# Side-chain changes in a minibinder against ribonuclease VapC

The target is ribonuclease VapC from Tetrasphaera.

Target sequence: MSWFIDSTIPIYAMRAESAWRPRCRAFLARAAAENRPLHCSVEALQEVLFHRLRRTSREQALAEVVALEASVVAHDFSLDVWRSARQLAAGGDLRGRDAIHAATALALGFTEIVSIDADFDGAPGLRRVNP

Starting binder: MSKKKKVEKEVKKFLKEVLKSPEKIIKKKKKQKGKGDDESDYNKKALIALLKYLDELDKMMEEFEKEKD

Predicted starting complex, target first:
Amino acid sequence: MSWFIDSTIPIYAMRAESAWRPRCRAFLARAAAENRPLHCSVEALQEVLFHRLRRTSREQALAEVVALEASVVAHDFSLDVWRSARQLAAGGDLRGRDAIHAATALALGFTEIVSIDADFDGAPGLRRVNP
Amino acid sequence: MSKKKKVEKEVKKFLKEVLKSPEKIIKKKKKQKGKGDDESDYNKKALIALLKYLDELDKMMEEFEKEKD
Repeated sequence: MSWFIDSTIPIYAMRAESAWRPRCRAFLARAAAENRPLHCSVEALQEVLFHRLRRTSREQALAEVVALEASVVAHDFSLDVWRSARQLAAGGDLRGRDAIHAATALALGFTEIVSIDADFDGAPGLRRVNP
Repeated sequence: MSKKKKVEKEVKKFLKEVLKSPEKIIKKKKKQKGKGDDESDYNKKALIALLKYLDELDKMMEEFEKEKD
């Protein structure tokens, strides 16, 4: 059994001043303890990198995102995923990058996404789960 | 040694551990076309290492902030 996550999980696990940090850290620790693979879009890795580049050195940000990539099963942002994301965005409730995460999860057969972002509640066939 | 230097030392140590294996990460993902999941064991080990790194970083940043007060 595995989980699909968006970028909010690692971003908040790394943030210094968020009430969500203990929950995101505990979720990642639970995934490790239960040996449950974490899946994500490669877009989540890019979002983490850009978040960290604004908050730490380039070298540290790159090391962190490479370690995150090693920690997850990342999935390509393919043309097929783009087409699915575009359809989800046309439905009105998902914003750009969220549509990519949702489309990726659905293409892999996930029915749940672990995320802090309530926007996923608007994605047909996908239920948002808190960390 | 200053607290900032300690954090830089741990960052360099982490970079060495992570960057020495970037090709292994890429090769491992190419092997997984068939989907027997030995990747999950590697991912678990990497996740544990990342969490330990984040805990150490927190401790060092807390010490750094105390010295600024």

All structures, and all verdicts on whether a change strengthens, weakens or maintains binding, come from computation rather than measurement.

## 1. N43A, K44R, L54F

These changes in the binder's second helix leave computed binding about level with the starting design, which remains the current lead. Ala43 gives up a hydrogen bond to the backbone of target Ala70, while Arg44 keeps the lysine's contacts with target Ala32 and Asn35. Phe54 retains target Met14 and Arg25 and adds Ala13, suggesting room for a larger hydrophobic group.

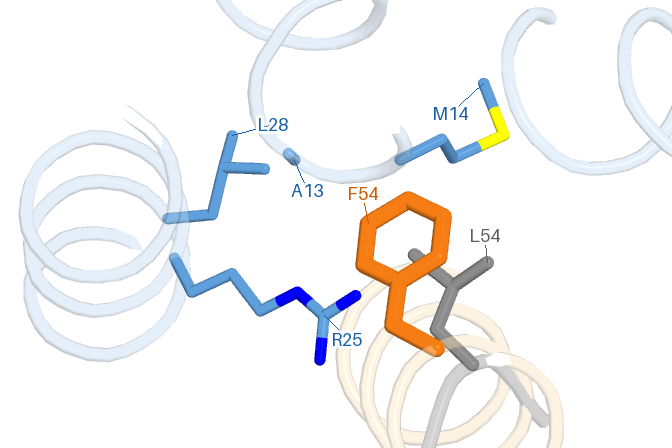
L54F near target Ala13, Met14, Arg25 and Leu28, with the old side chain gray, the new one orange and target residues blue. Here and below, any dashes link polar atoms that lie close in one sampled model; the text goes by what most predictions agree on, which may be fewer bonds.

## 2. L15F

This first-helix change is predicted to be harmless, without displacing the current lead. Leu15 rests against target Ala63, and phenylalanine also reaches Ala67. Binder Phe14 loses its own contact with Ala67, so gains and losses may cancel.

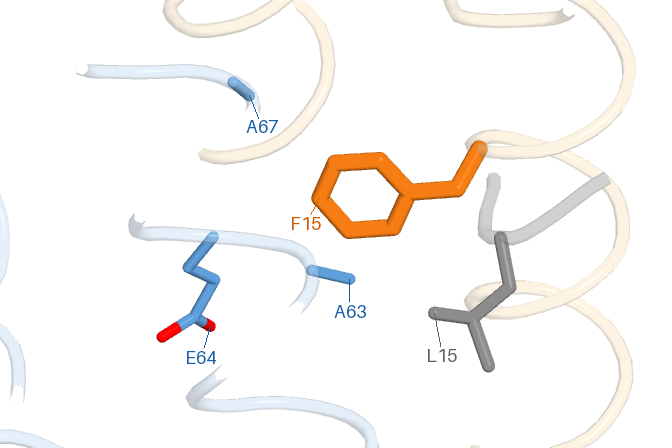
L15F near target Ala63, Glu64 and Ala67, with the old binder superposed on the new pose.

## 3. E39L, I48P, D58R

Computed binding goes down. Binder Asp58 forms salt bridges with target Arg21 and Arg25, whereas arginine puts a positive charge beside Arg21. Pro48 contacts target Ala32 but may strain the second helix, and Leu39 only grazes the target. Charge repulsion and helix distortion are both plausible causes.

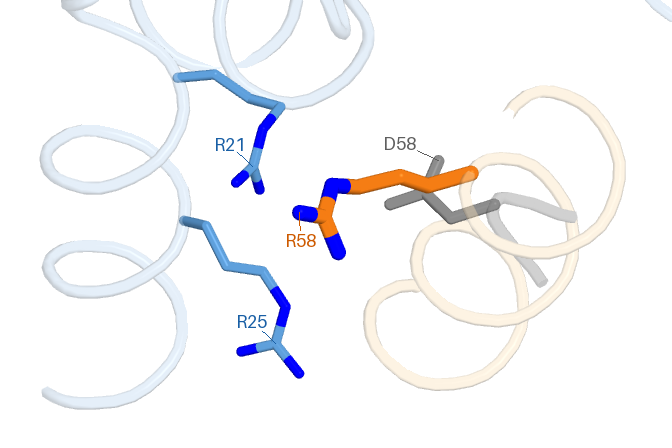
D58R beside target Arg21 and Arg25.

## 4. F14W, N43Q, L50M

The variant scores below the current lead. Trp14 fails to keep the phenylalanine's contact with target Ala67. The longer Gln43 loses the hydrogen bond to target Ala70 and merely brushes nearby residues, while Met50 preserves contact with target Leu68. Looser packing may be responsible, but no change is isolated.

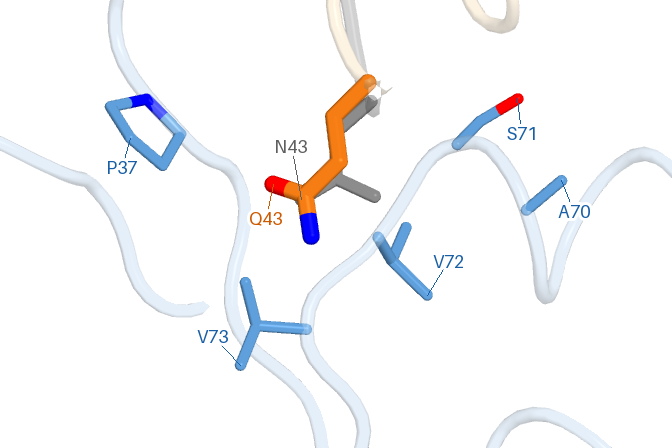
N43Q near target Pro37, Ala70, Ser71, Val72 and Val73.

## 5. K29Y, N43E, L47K

Together these are predicted to impair binding severely, and the complex cannot be modelled reliably. In the current lead, Leu47 sits against target Leu28, Ala32 and Ser71, a largely nonpolar site where a lysine charge would probably be costly. Replacing binder Asn43 or the lightly engaged Lys29 may also contribute.

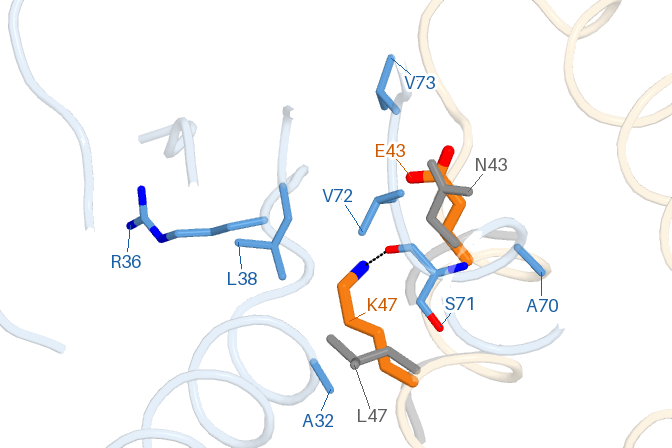
L47K and N43E with target Ala32, Arg36, Leu38 and Ala70 to Val73.

## 6. S40E

Computed binding hardly moves, and the current lead stands. Binder Ser40 skims target Asn35 and Pro37, and glutamate skims only Asn35. This peripheral position in the second helix appears to accept a charge without benefiting from it.

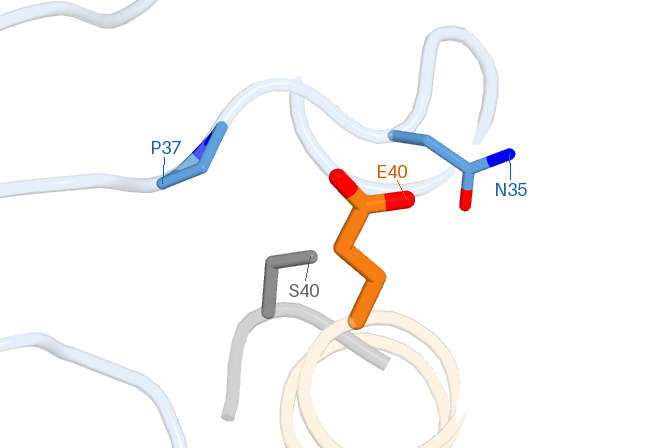
S40E beside target Asn35 and Pro37.

## 7. V11T, F14Y, L54A

This combination is predicted to destabilize the complex greatly and yields no dependable binding arrangement. Binder Val11 and Phe14, which contact target Gln60 and Ala67 respectively, both become more polar. Alanine removes most of the side chain that Leu54 sets against target Met14 and Arg25. Lost hydrophobic packing is a likely explanation, though the effects cannot be separated.

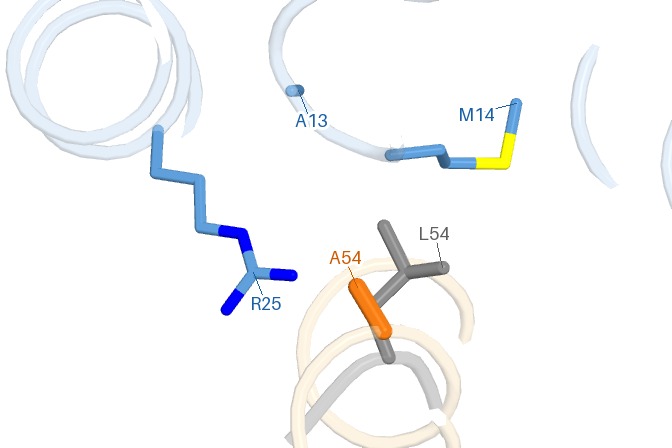
L54A near target Ala13, Met14 and Arg25.

## 8. E10Q, N43A, Y53F

The variant scores about the same as the current lead and is not kept. Binder position 10 stays clear of the target, and Ala43 again forfeits the bond to target Ala70. Phe53 lacks the hydroxyl that bonds to target Gln60 and Glu64, but lies against Ala63 and Glu64. These hydrogen bonds seem dispensable, or are offset by new packing.

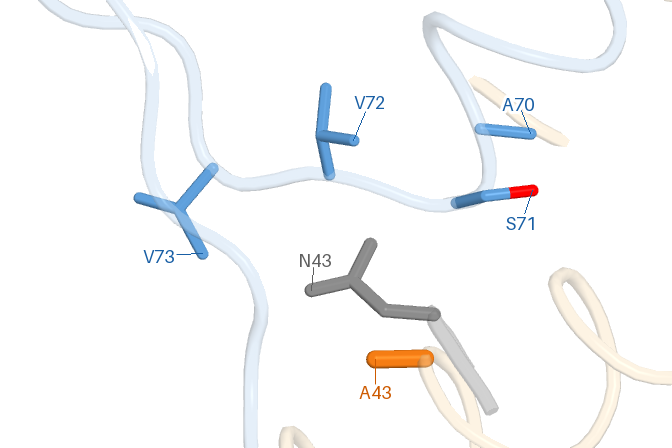
N43A near target Ala70, Ser71, Val72 and Val73.

## 9. L15F, P22A, S40E

Computed binding goes up sharply, and this variant becomes the current lead. Phe15 extends from target Ala63 to Glu59 and Gln60, and Glu40 settles against target Pro37. Unlike the proline, Ala22 makes lasting contact with target Val66 and Ala67. Binder Leu19 and Ile26 also gain contacts, while Asn43 loses its bond to target Ala70.

L15F and S40E are each neutral alone, which points to P22A or to the combination. Removing proline may let the first helix lie more closely along the target, but P22A is not tested by itself.

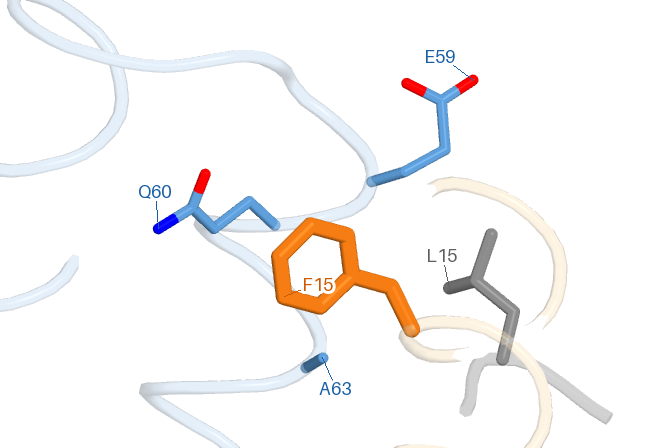
L15F near target Glu59, Gln60 and Ala63, with the old binder superposed on the new pose.

## 10. N43A

On its own, this change is predicted to be harmless, and the current lead is retained. Binder Asn43 now simply rests against target Ser71; alanine does likewise and adds Val72. The amide therefore appears unnecessary.

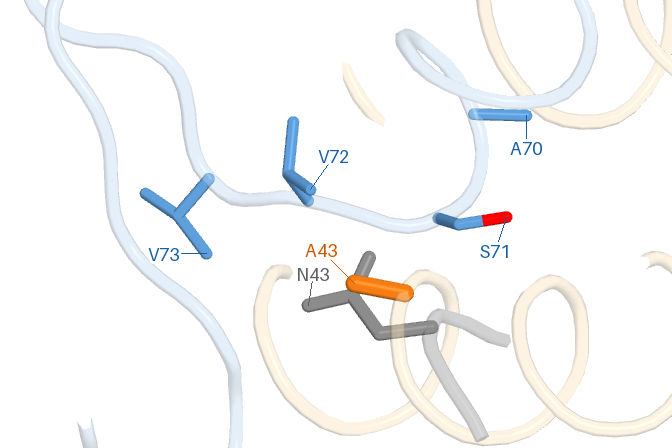
N43A alongside target Ala70, Ser71, Val72 and Val73.

## 11. L51Y

Tyrosine here is predicted to be harmful. Leu51, in the second helix, meets target Leu28 and Ala29, but Tyr51 keeps only Ala29. Binder Leu47 also loses its backbone hydrogen bond to target Ser71. The larger, more polar ring may fit poorly and disturb the seating of the helix.

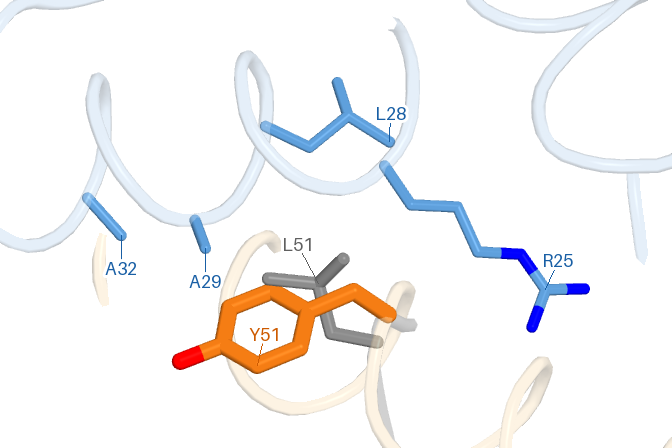
L51Y near target Arg25, Leu28, Ala29 and Ala32.

## 12. I26V, L51F, L54Y

The variant scores far below the current lead. Val26 keeps the isoleucine's contacts with target Glu69 and Ala70. Phe51 shifts from target Ala29 toward Ala13 and Arg25, while Tyr54 leaves Ala13 and hydrogen-bonds to Glu64. Rings on adjacent helical turns may crowd this patch, and the new bond evidently does not compensate.

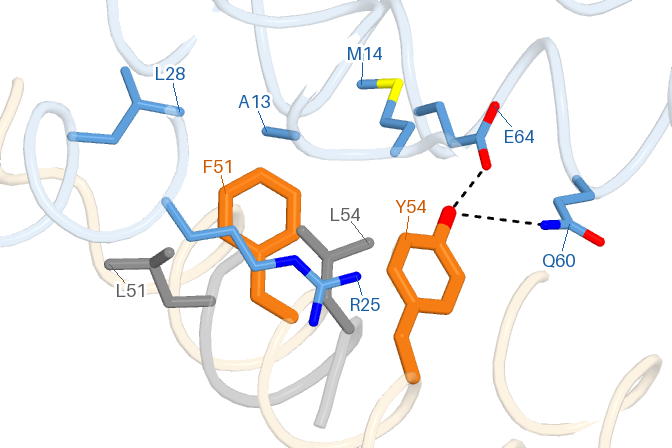
L54Y and L51F among target Ala13, Met14, Arg25, Leu28, Gln60 and Glu64, with the old binder superposed on the new pose.

## 13. D55Y

Computed binding is essentially unchanged, so the current lead stays. Binder Asp55 forms a salt bridge with target Arg25, whereas tyrosine makes no persistent contact. The bridge seems expendable, perhaps because binder Asp58 can pair with the same arginine.

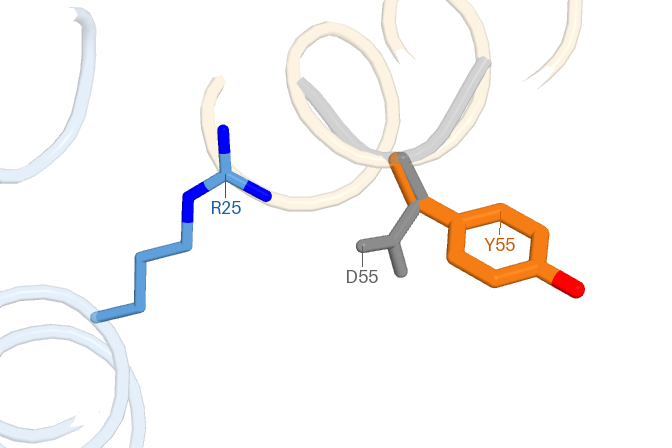
D55Y beside target Arg25.

## 14. I25L, L47I, L51E

These changes are predicted to be very harmful, leaving the binder's placement uncertain. In the current lead, Ile25 contacts target Ala70, and Leu47 nestles among target Leu28, Ala31, Ala32, Leu38 and Ser71. Altered branching could spoil either fit. Glu51 is the strongest suspect, since it introduces charge where leucine covers the nonpolar target Leu28 and Ala29.

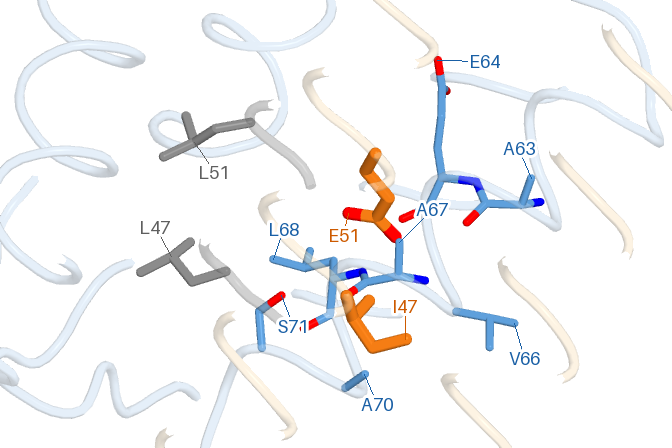
L47I and L51E, with the variant superposed on the earlier pose and target Ala63, Glu64, Val66 to Leu68, Ala70 and Ser71 drawn.

## 15. K29G, A46N, Y53F

Computed binding falls. Glycine removes the hydrogen bonds that binder Lys29 now makes to the backbone of target Ala70 and Val72, and may weaken the first helix. Asn46 keeps the alanine's contacts and adds a bond to Ala70, while Phe53, unlike the now disengaged tyrosine, reaches target Ala63, Glu64 and Ala67. Losing the lysine may outweigh these gains, or the larger Asn46 may crowd the interface.

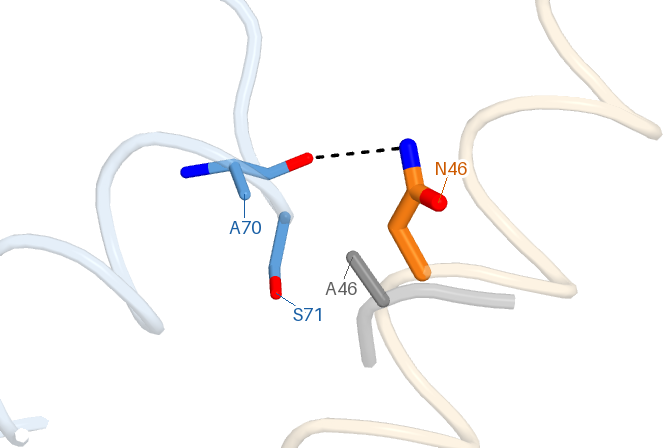
A46N against target Ala70 and Ser71.

## 16. I25K, N43A, L57D

The variant is predicted to destabilize the complex markedly. Lys25 abandons the isoleucine's contact with target Ala70. Asp57 puts negative charge where leucine grazes target Gln60 and Glu64, and could repel the latter. Ala43 still meets target Ser71 and is neutral alone, so the two new charges are the likelier causes.

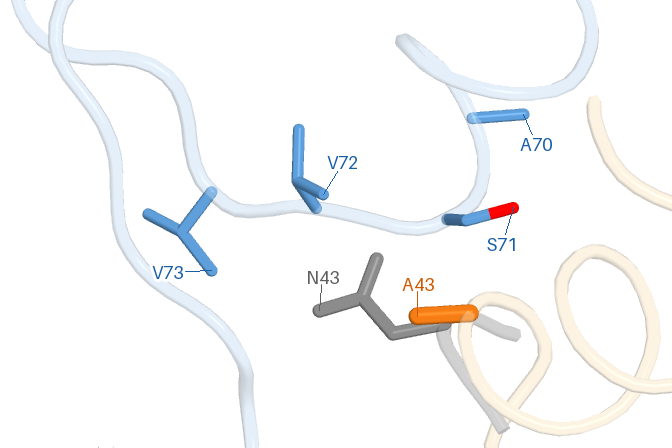
N43A with target Ala70, Ser71, Val72 and Val73.

## 17. Y53S

Serine is predicted to improve binding, and this variant becomes the current lead. Neither side chain at this second-helix position holds a stable contact with the target. Binder Leu50 gains target Ala67, while Phe15 loses target Glu59. Removing an idle ring may let the helix settle, although the contacts do not clearly explain the gain.

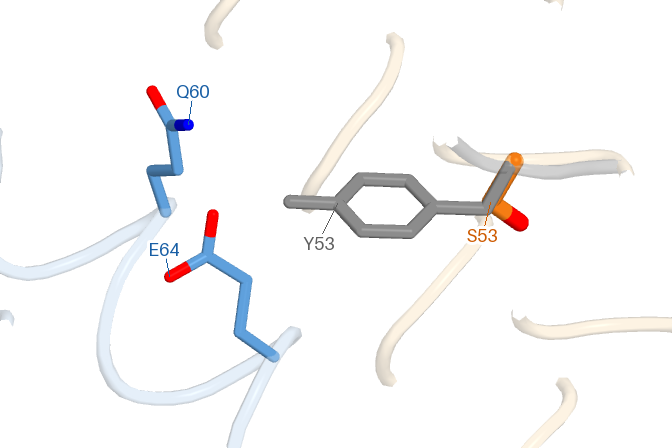
Y53S near target Gln60 and Glu64.

## 18. L50E

Computed binding goes down steeply, and no credible complex emerges. Binder Leu50 lies against target Ala67 in the current lead. Glutamate would place a charge on this nonpolar surface with no evident partner, which probably accounts for the loss.

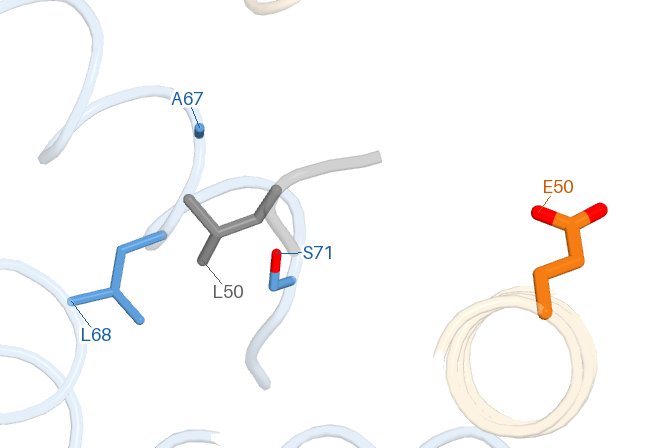
L50E near target Ala67, Leu68 and Ser71, with the variant superposed on the earlier pose.

## Final design and what the target favors

The best design carries L15F, P22A, S40E and Y53S, and its predicted binding is far above that of the start, with a confidently modelled interface.

Final sequence: MSKKKKVEKEVKKFFKEVLKSAEKIIKKKKKQKGKGDDEEDYNKKALIALLKSLDELDKMMEEFEKEKD

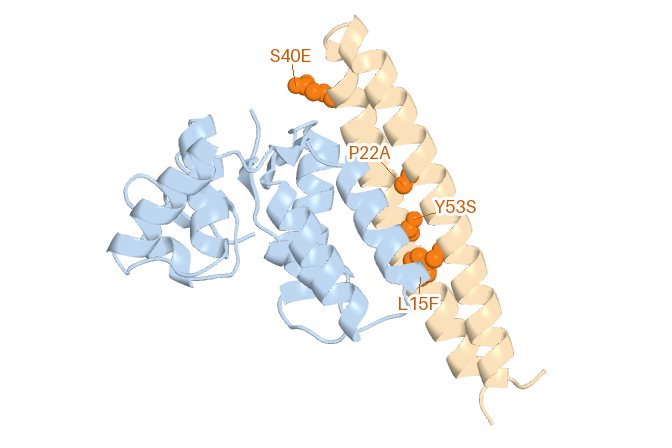
The final complex, with the target pale blue, the binder pale orange and side chains that differ from the start as orange spheres.

The predictions favor hydrophobic faces on both binder helices. On the first, Phe15, Val18, Leu19, Ala22, Ile25 and Ile26 cover the alanine-rich target helix from Gln60 to Ala70, with alanine apparently preferable to proline at position 22. On the second, leucines suit positions 47, 50, 51 and 54, facing target Leu28, Ala32, Ala67, Ala29 and Met14. Position 54 also appears to accept phenylalanine, and position 53 does best with a small serine.

Polar contacts border this core. Binder Lys29 bonds to the backbone of target Ala70 and Val72, and Asp58 pairs with target Arg21 and Arg25. Both seem worth keeping, though each is altered only alongside other changes. Binder positions 40, 43 and 55 tolerate substitution.

The predictions argue against charge at position 50 and tyrosine at 51. With less certainty, they also disfavor charges at 25, 47, 51 and 57, alanine at 54, paired aromatic rings at 51 and 54, proline at 48 and positive charge at 58.